Scientist: The starting design is a 71-residue minibinder against a putative HNH endonuclease from Lahexavirus.

Target: MSDIKYRLESRLVKDNVTECLNWTGGKNSSGYGAIGFNGKVIATHRVAYMVYKGEIPEGLLVRHTCDNRLCCNPNHLELGTIQDNMKDKVIRKRQSFGEAHPPSFLTEDQVLEILKMEGTHQYIANKFGVSRAHVSNIKSGRYWKHLSSTPSL

Binder: SLDDLIDEAAFLERLMELLEEGDDDAQERAYAEYMRSKGIPTAEPGTPALMEQMAADLMRRYERYMRRKRQ

A model of the two together, with the target as the first chain:
Amino acid sequence: MSDIKYRLESRLVKDNVTECLNWTGGKNSSGYGAIGFNGKVIATHRVAYMVYKGEIPEGLLVRHTCDNRLCCNPNHLELGTIQDNMKDKVIRKRQSFGEAHPPSFLTEDQVLEILKMEGTHQYIANKFGVSRAHVSNIKSGRYWKHLSSTPSL
Amino acid sequence: SLDDLIDEAAFLERLMELLEEGDDDAQERAYAEYMRSKGIPTAEPGTPALMEQMAADLMRRYERYMRRKRQ
């Protein structure tokens, strides 16, 4: 089968409430639809954009406006830049990181010890049973700011 | 070297695919693996600092890659 449009459309199911055209075939590990195209596996929303809206300019990404990873409705697809996509990912990572760090298991005394301790961040992380990233955030003053405002000597 | 340019091109093409798939964890792993293979240190995986490093570095590398391709 060389008709990619037919292969795509044969596995779409319309959601009459959202108007999404949901892919029912194979998915990648992140839950996006996957389909074979030109000897490669490619995201179904990218194929849907090419089939219905046209050529994707080099260096651009296809994004959902409906937040439904399986949707192939061209009215729910738009082009975006790599820069904008990466900026969005940084923002989402910062939000998730803040939300995923509930009240710390470290005491203030332990944080003060971390701030004073010399050594690699990994060594310190191992000593306190926390991630190296957590130590780095403490040492840089991103977390526990009220404790990390001591002037550097 | 020519081998380093070929390696970078393959890496960037793979990472573009991962960006399209929206798999942030796979992107971080692929970036970290590539940097490790080149002996380049990275921020801690799973942190905003790594994502910031990746965003800045990939934009620079991608611009170089596209410039070479157009020539």

How does it sit?

Colleague: Binder helices 1 and 3 cover target L61, I82, M86 and V90, while acidic binder residues pair with target R46, K89, K93 and R94. All structures and outcomes here are computed predictions about the interface, not measurements.

Scientist: The first step mutates the binder with E44→Q and T47→I. In this loop, E44 has no steady partner and T47 touches target F97. Where does the variant land?

Colleague: Below the starting design, which remains the incumbent, our best so far. No reliable placement emerges, so the cause is unclear.

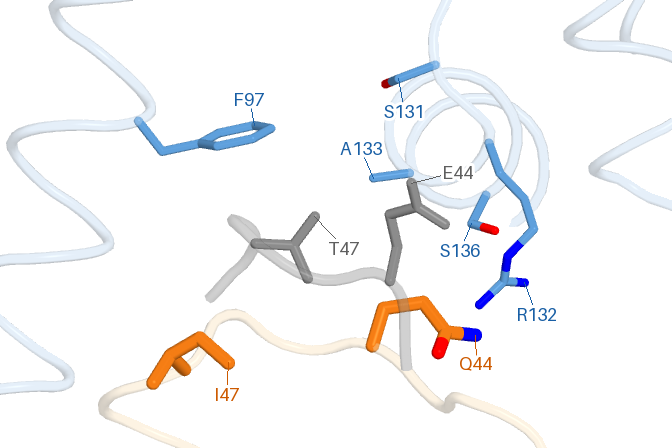
E44→Q and T47→I overlaid on the earlier pose near target F97, with old side chains gray, new ones orange and target residues blue. In every panel, a dashed line is a polar contact in that particular model; the discussion ignores those that don't recur across predictions.

Scientist: Next come E17→Q, E20→I and E52→R. E17 has no regular contact, while E20 and E52 form salt bridges with target R46 and R94. Is association less stable?

Colleague: Yes, it is predicted to be. The pose is uncertain, but removing acids that face arginines is a plausible cause.

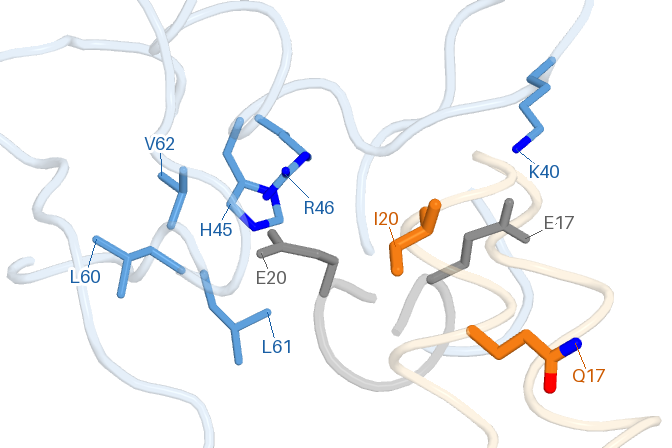
E20→I and E17→Q overlaid on the earlier pose near target H45, R46 and L61.

Scientist: Loop residue E21 grazes target N28, S30 and Y32. Can I order E21→W without losing binding?

Colleague: Yes, predicted binding improves, making this the incumbent. W21 hydrogen-bonds through backbone with target N28 and lies against Y32, A34, V41, I42 and A43. Its broad ring probably covers a largely nonpolar patch that glutamate leaves unused.

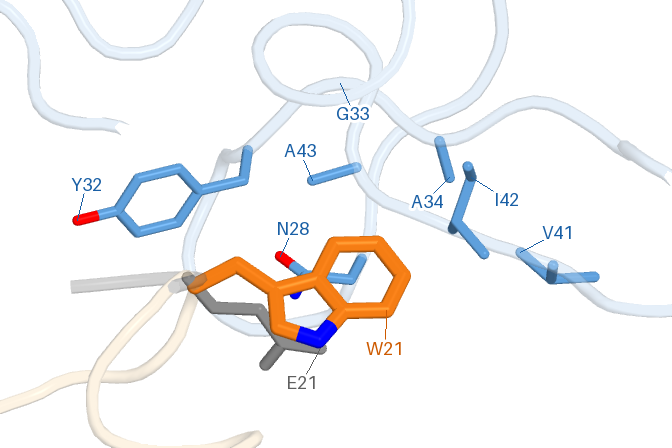
E21→W beside target N28, Y32, A34, V41, I42 and A43.

Scientist: Predict the effect of T47→Y, M59→L and Y62→N. T47 skims target K93 and F97; in helix 3, M59 meets target I82 and Q83, and Y62 meets G59 and I82.

Colleague: Complex formation is predicted to be strongly disfavoured. No dependable pose appears. Lost cover over target I82 might matter, but the mutations cannot be separated.

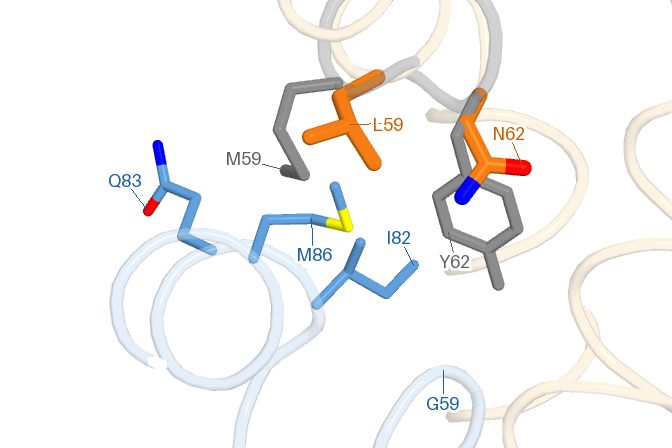
M59→L and Y62→N overlaid on the earlier pose near target G59, I82 and Q83.

Scientist: In helix 3, A55 rests on target M86, and M66 on target E58. Where do A55→N and M66→V land?

Colleague: Below the incumbent in the predictions. N55 hydrogen-bonds to the backbone of target M86, but V66 loses contact and the binder shifts, breaking D24's salt bridge to target K89. The larger residue at 55 may force that move.

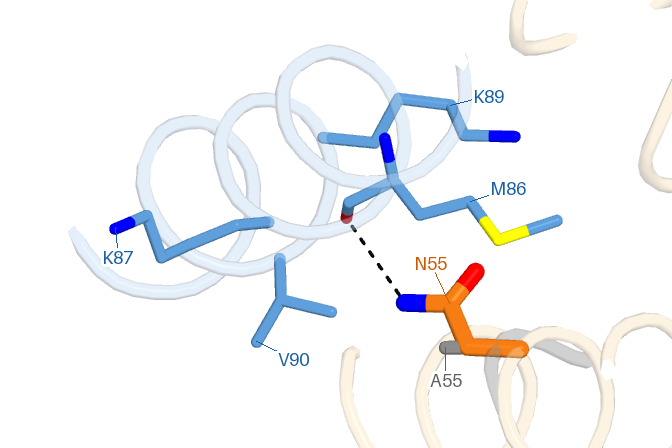
A55→N near target M86 and V90, with the old binder overlaid on the new pose.

Scientist: M16 in helix 1 touches target L61 and I82, and Q27 in helix 2 hydrogen-bonds to target K89. Do M16→R and Q27→L destabilize association?

Colleague: No, modelled association becomes more stable, and this takes over as incumbent. R16 lies along target G59 and L61, despite the like charge of R46 nearby. L27 meets target K89, and binder L19 and L58 reach target M86. Added nonpolar contact may explain the gain, though neither mutation can claim it alone.

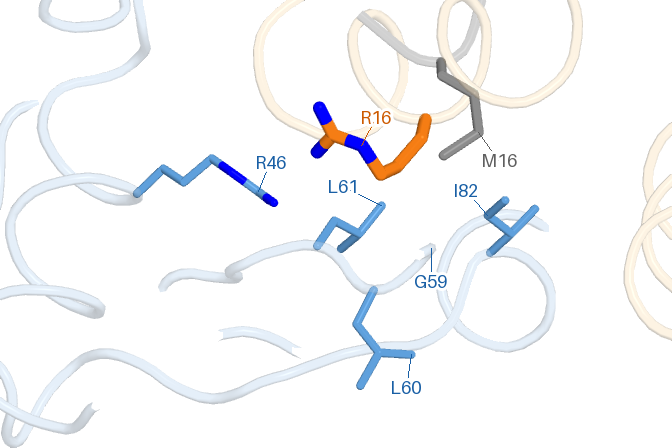
M16→R beside target R46, G59, L61 and I82.

Scientist: A9, in helix 1, has no lasting target contact. Can I order A9→P without losing binding?

Colleague: Yes, predicted binding holds about steady, and the incumbent stays. P9 also sits off the interface. Proline often disrupts helices, but seems tolerated here.

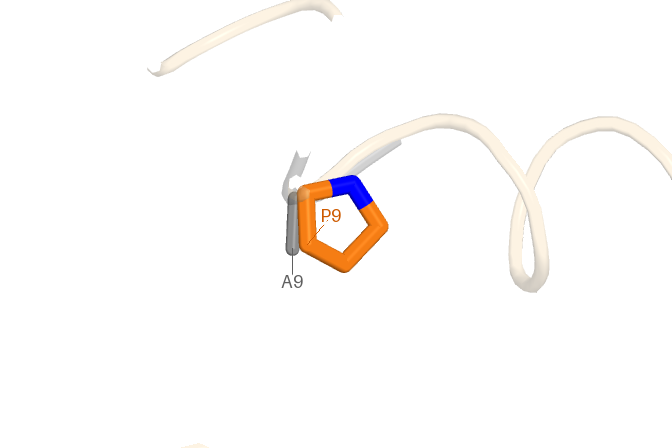
A9→P, with no target residue close enough to draw.

Scientist: Predict D24→F with A55→S. D24 in helix 2 pairs with target K89, and A55 touches target M86.

Colleague: The predictions strongly disfavour the complex. F24 contacts target N85, M86 and K89, and S55 still meets M86, but the salt bridge is gone, as is binder E20's backbone hydrogen bond to target H45. The ring may be a poor substitute for the charge, though serine could share the blame.

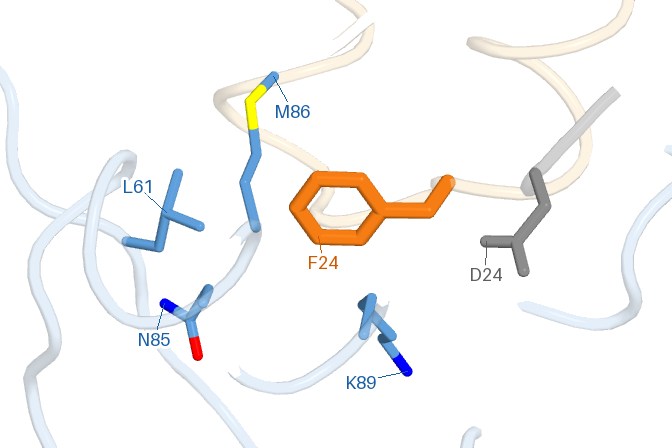
D24→F beside target N85, M86 and K89.

Scientist: Loop residue G22 only brushes target S30 and Y32. Where does G22→R land, together with D24→F and A55→S?

Colleague: Far below the incumbent, as computed. R22 hydrogen-bonds to target Y32 and pairs with D88, but approaches positively charged R63. F24 again offers target K89 no charge, and W21 loses its bond to target N28. The new contacts evidently fail to compensate.

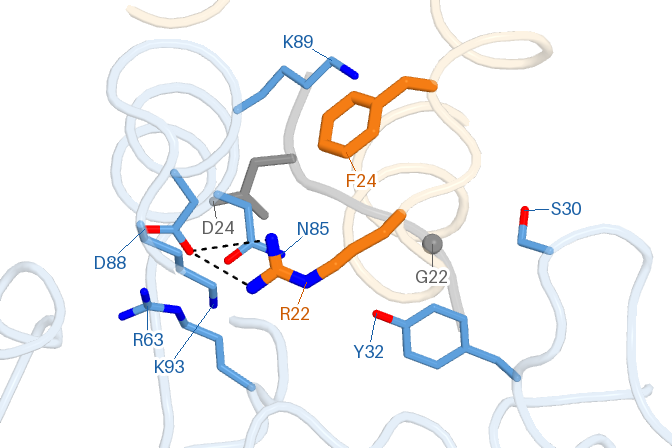
G22→R and D24→F near target Y32, R63, D88 and K89.

Scientist: Does G22→R alone, at that lightly touching position, destabilize association?

Colleague: Yes, the predicted drop is large. R22 again bonds to target Y32 near R63, and W21 again loses its bond to target N28. In this setting, arginine may disturb the loop and meet charge repulsion.

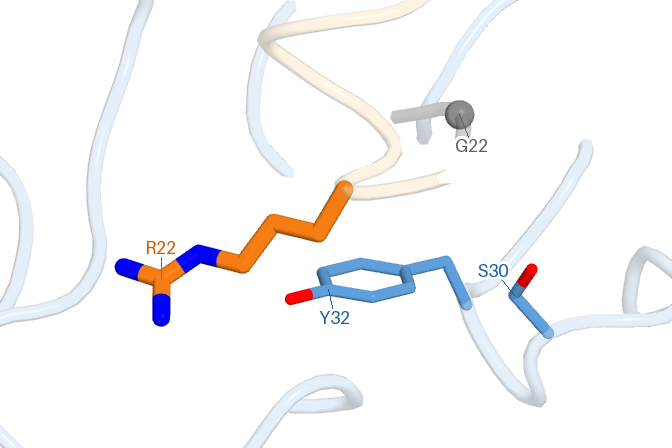
G22→R beside target S30 and Y32.

Scientist: Can I safely order G22→R and D24→F with L58→S? L58, in helix 3, leans on target M86.

Colleague: No, binding is expected to fall sharply. R22 makes a backbone hydrogen bond with target S30, but S58 hardly reaches M86, the bridge to target K89 is missing, and W21 leaves target Y32. Several anchors seem to loosen together.

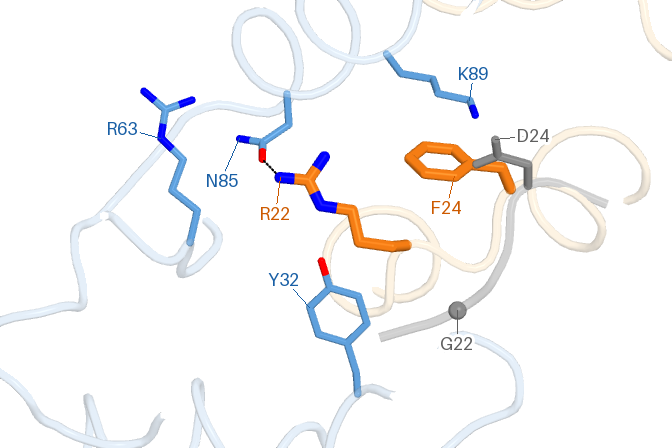
G22→R and D24→F near target Y32 and K89, with the old binder overlaid on the new pose.

Scientist: Predict L19→A. This helix 1 leucine sits among target L61, I82, M86 and K89.

Colleague: Complex formation is predicted to be disfavoured. A19 gains a backbone hydrogen bond with target N85 but gives up the leucine's contacts, probably leaving a hydrophobic hollow underfilled.

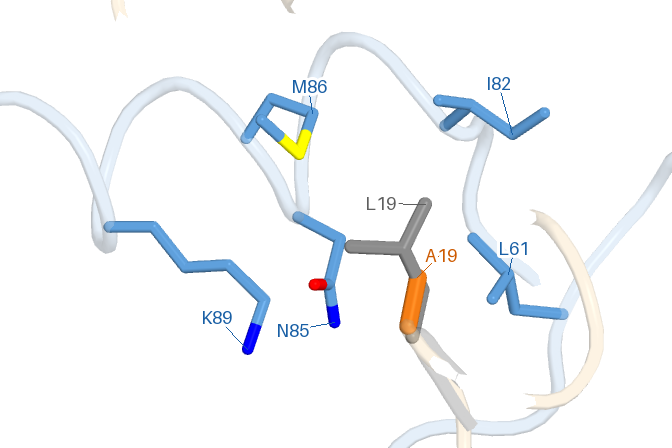
L19→A among target L61, I82, M86 and K89.

Scientist: Now combine A9→P, off the interface, G22→R, by target S30 and Y32, and L58→S, at target M86. Where does that land?

Colleague: Above the incumbent in the predictions, so all three carry forward. P9 makes no steady contact, and R22 and S58 only skim the target, with no close approach of R22 to target R63. Binder L12, L15 and R16 now reach target I82, while Y62 leaves it. Helix 1 may seat better in this combination, but the contacts don't establish why these mutations succeed together.

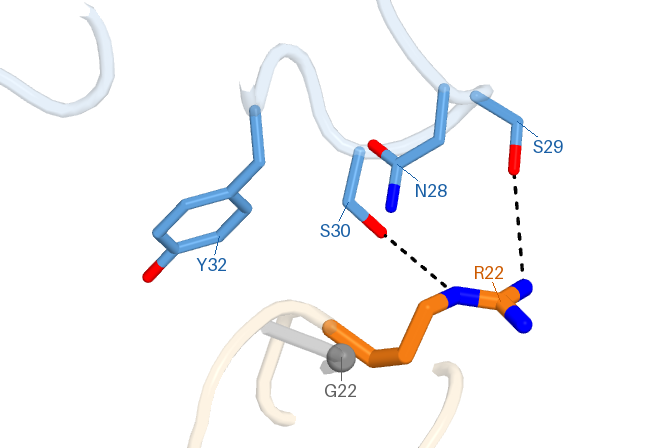
G22→R near target N28, S29, S30 and Y32.

Scientist: R16 now spans target G59, L60, L61 and I82, near R46, and L27 touches target K89. Do R16→M and L27→M destabilize association?

Colleague: Yes, according to the predictions. The methionines keep most of those contacts, but binder L12 and L15 leave target I82. That loss may outweigh any relief from repulsion by target R46.

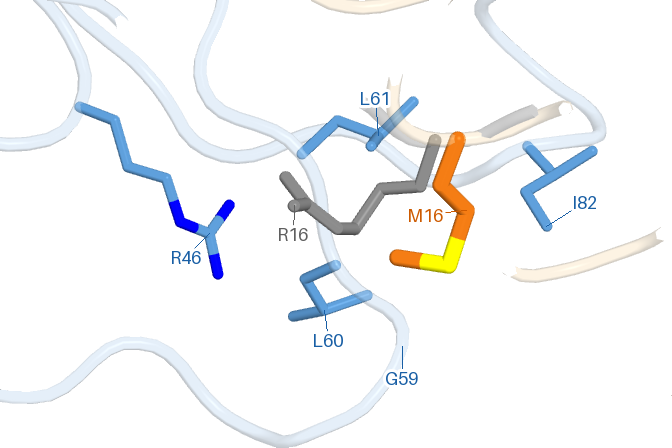
R16→M beside target R46, G59, L61 and I82.

Scientist: L19 contacts target L61, I82, N85, M86 and K89, while loop residue D23 hydrogen-bonds to target S30. Can I safely order L19→F with D23→T?

Colleague: No, predicted binding drops greatly. F19 misses target L61 and K89, and T23 keeps the backbone hydrogen bond to S30 but loses the side-chain one. Either poor ring fit or weaker polar anchoring could be responsible.

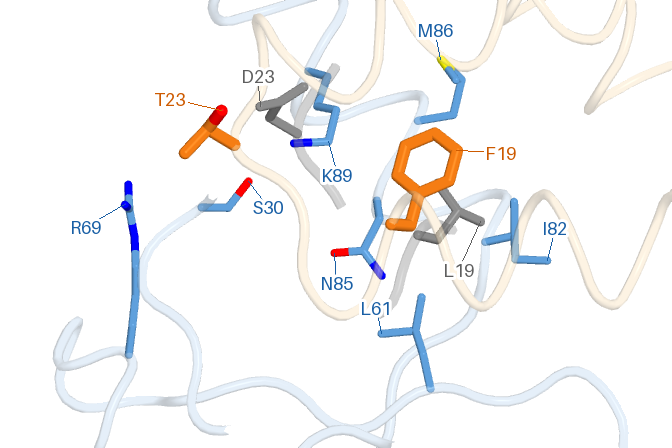
L19→F and D23→T near target S30, L61, I82 and M86.

Scientist: Predict A55→V, where alanine rests on target M86.

Colleague: Complex formation is predicted to be strongly disfavoured. V55 touches target V90 as well as M86, but L19 loses target N85 and D23 loses a hydrogen bond to target S30. The branched side chain probably crowds a tight spot.

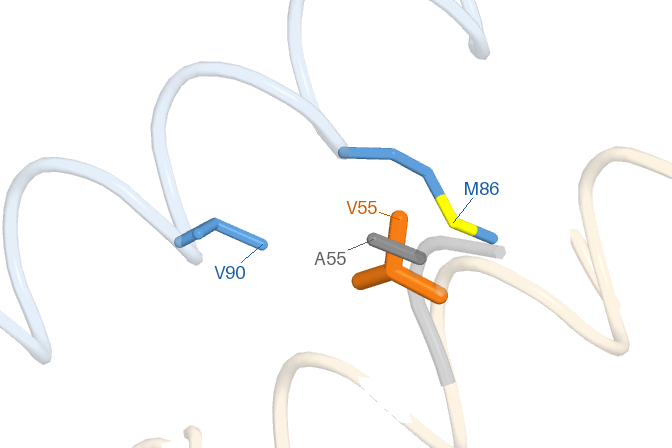
A55→V near target M86 and V90, with the old binder overlaid on the new pose.

Scientist: Which design is best overall?

Colleague: The one carrying A9→P, M16→R, E21→W, G22→R, Q27→L and L58→S. Its predicted interface is confident and far better than the start's.

Final binder: SLDDLIDEPAFLERLRELLEWRDDDALERAYAEYMRSKGIPTAEPGTPALMEQMAADSMRRYERYMRRKRQ

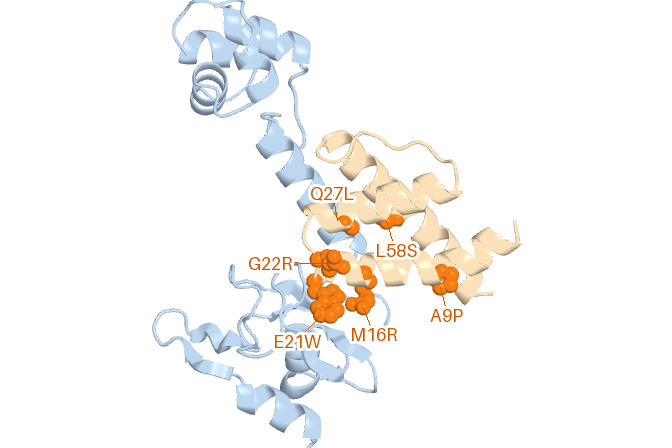
The final complex, with the target pale blue, the binder pale orange and mutated side chains as orange spheres.

Scientist: So what does this target want from a binder?

Colleague: The predictions favour a hydrophobic centre over target L61, I82, M86 and V90, with leucine at binder 19, alanine at 55, and support from L12, L15, M51 and M54. Tryptophan at 21 suits the patch around target Y32 and V41, the clearest gain from a single mutation. R16 and L27 are favoured as a pair.

Around that centre, the best model has binder E20, D24, E28 and E52 paired with target R46, K89, K93 and R94, and D23 bonded to target S30, though none is tested alone. The predictions argue against removing those acids, shrinking 19 or enlarging 55, and they favour arginine at 22 only alongside P9 and S58.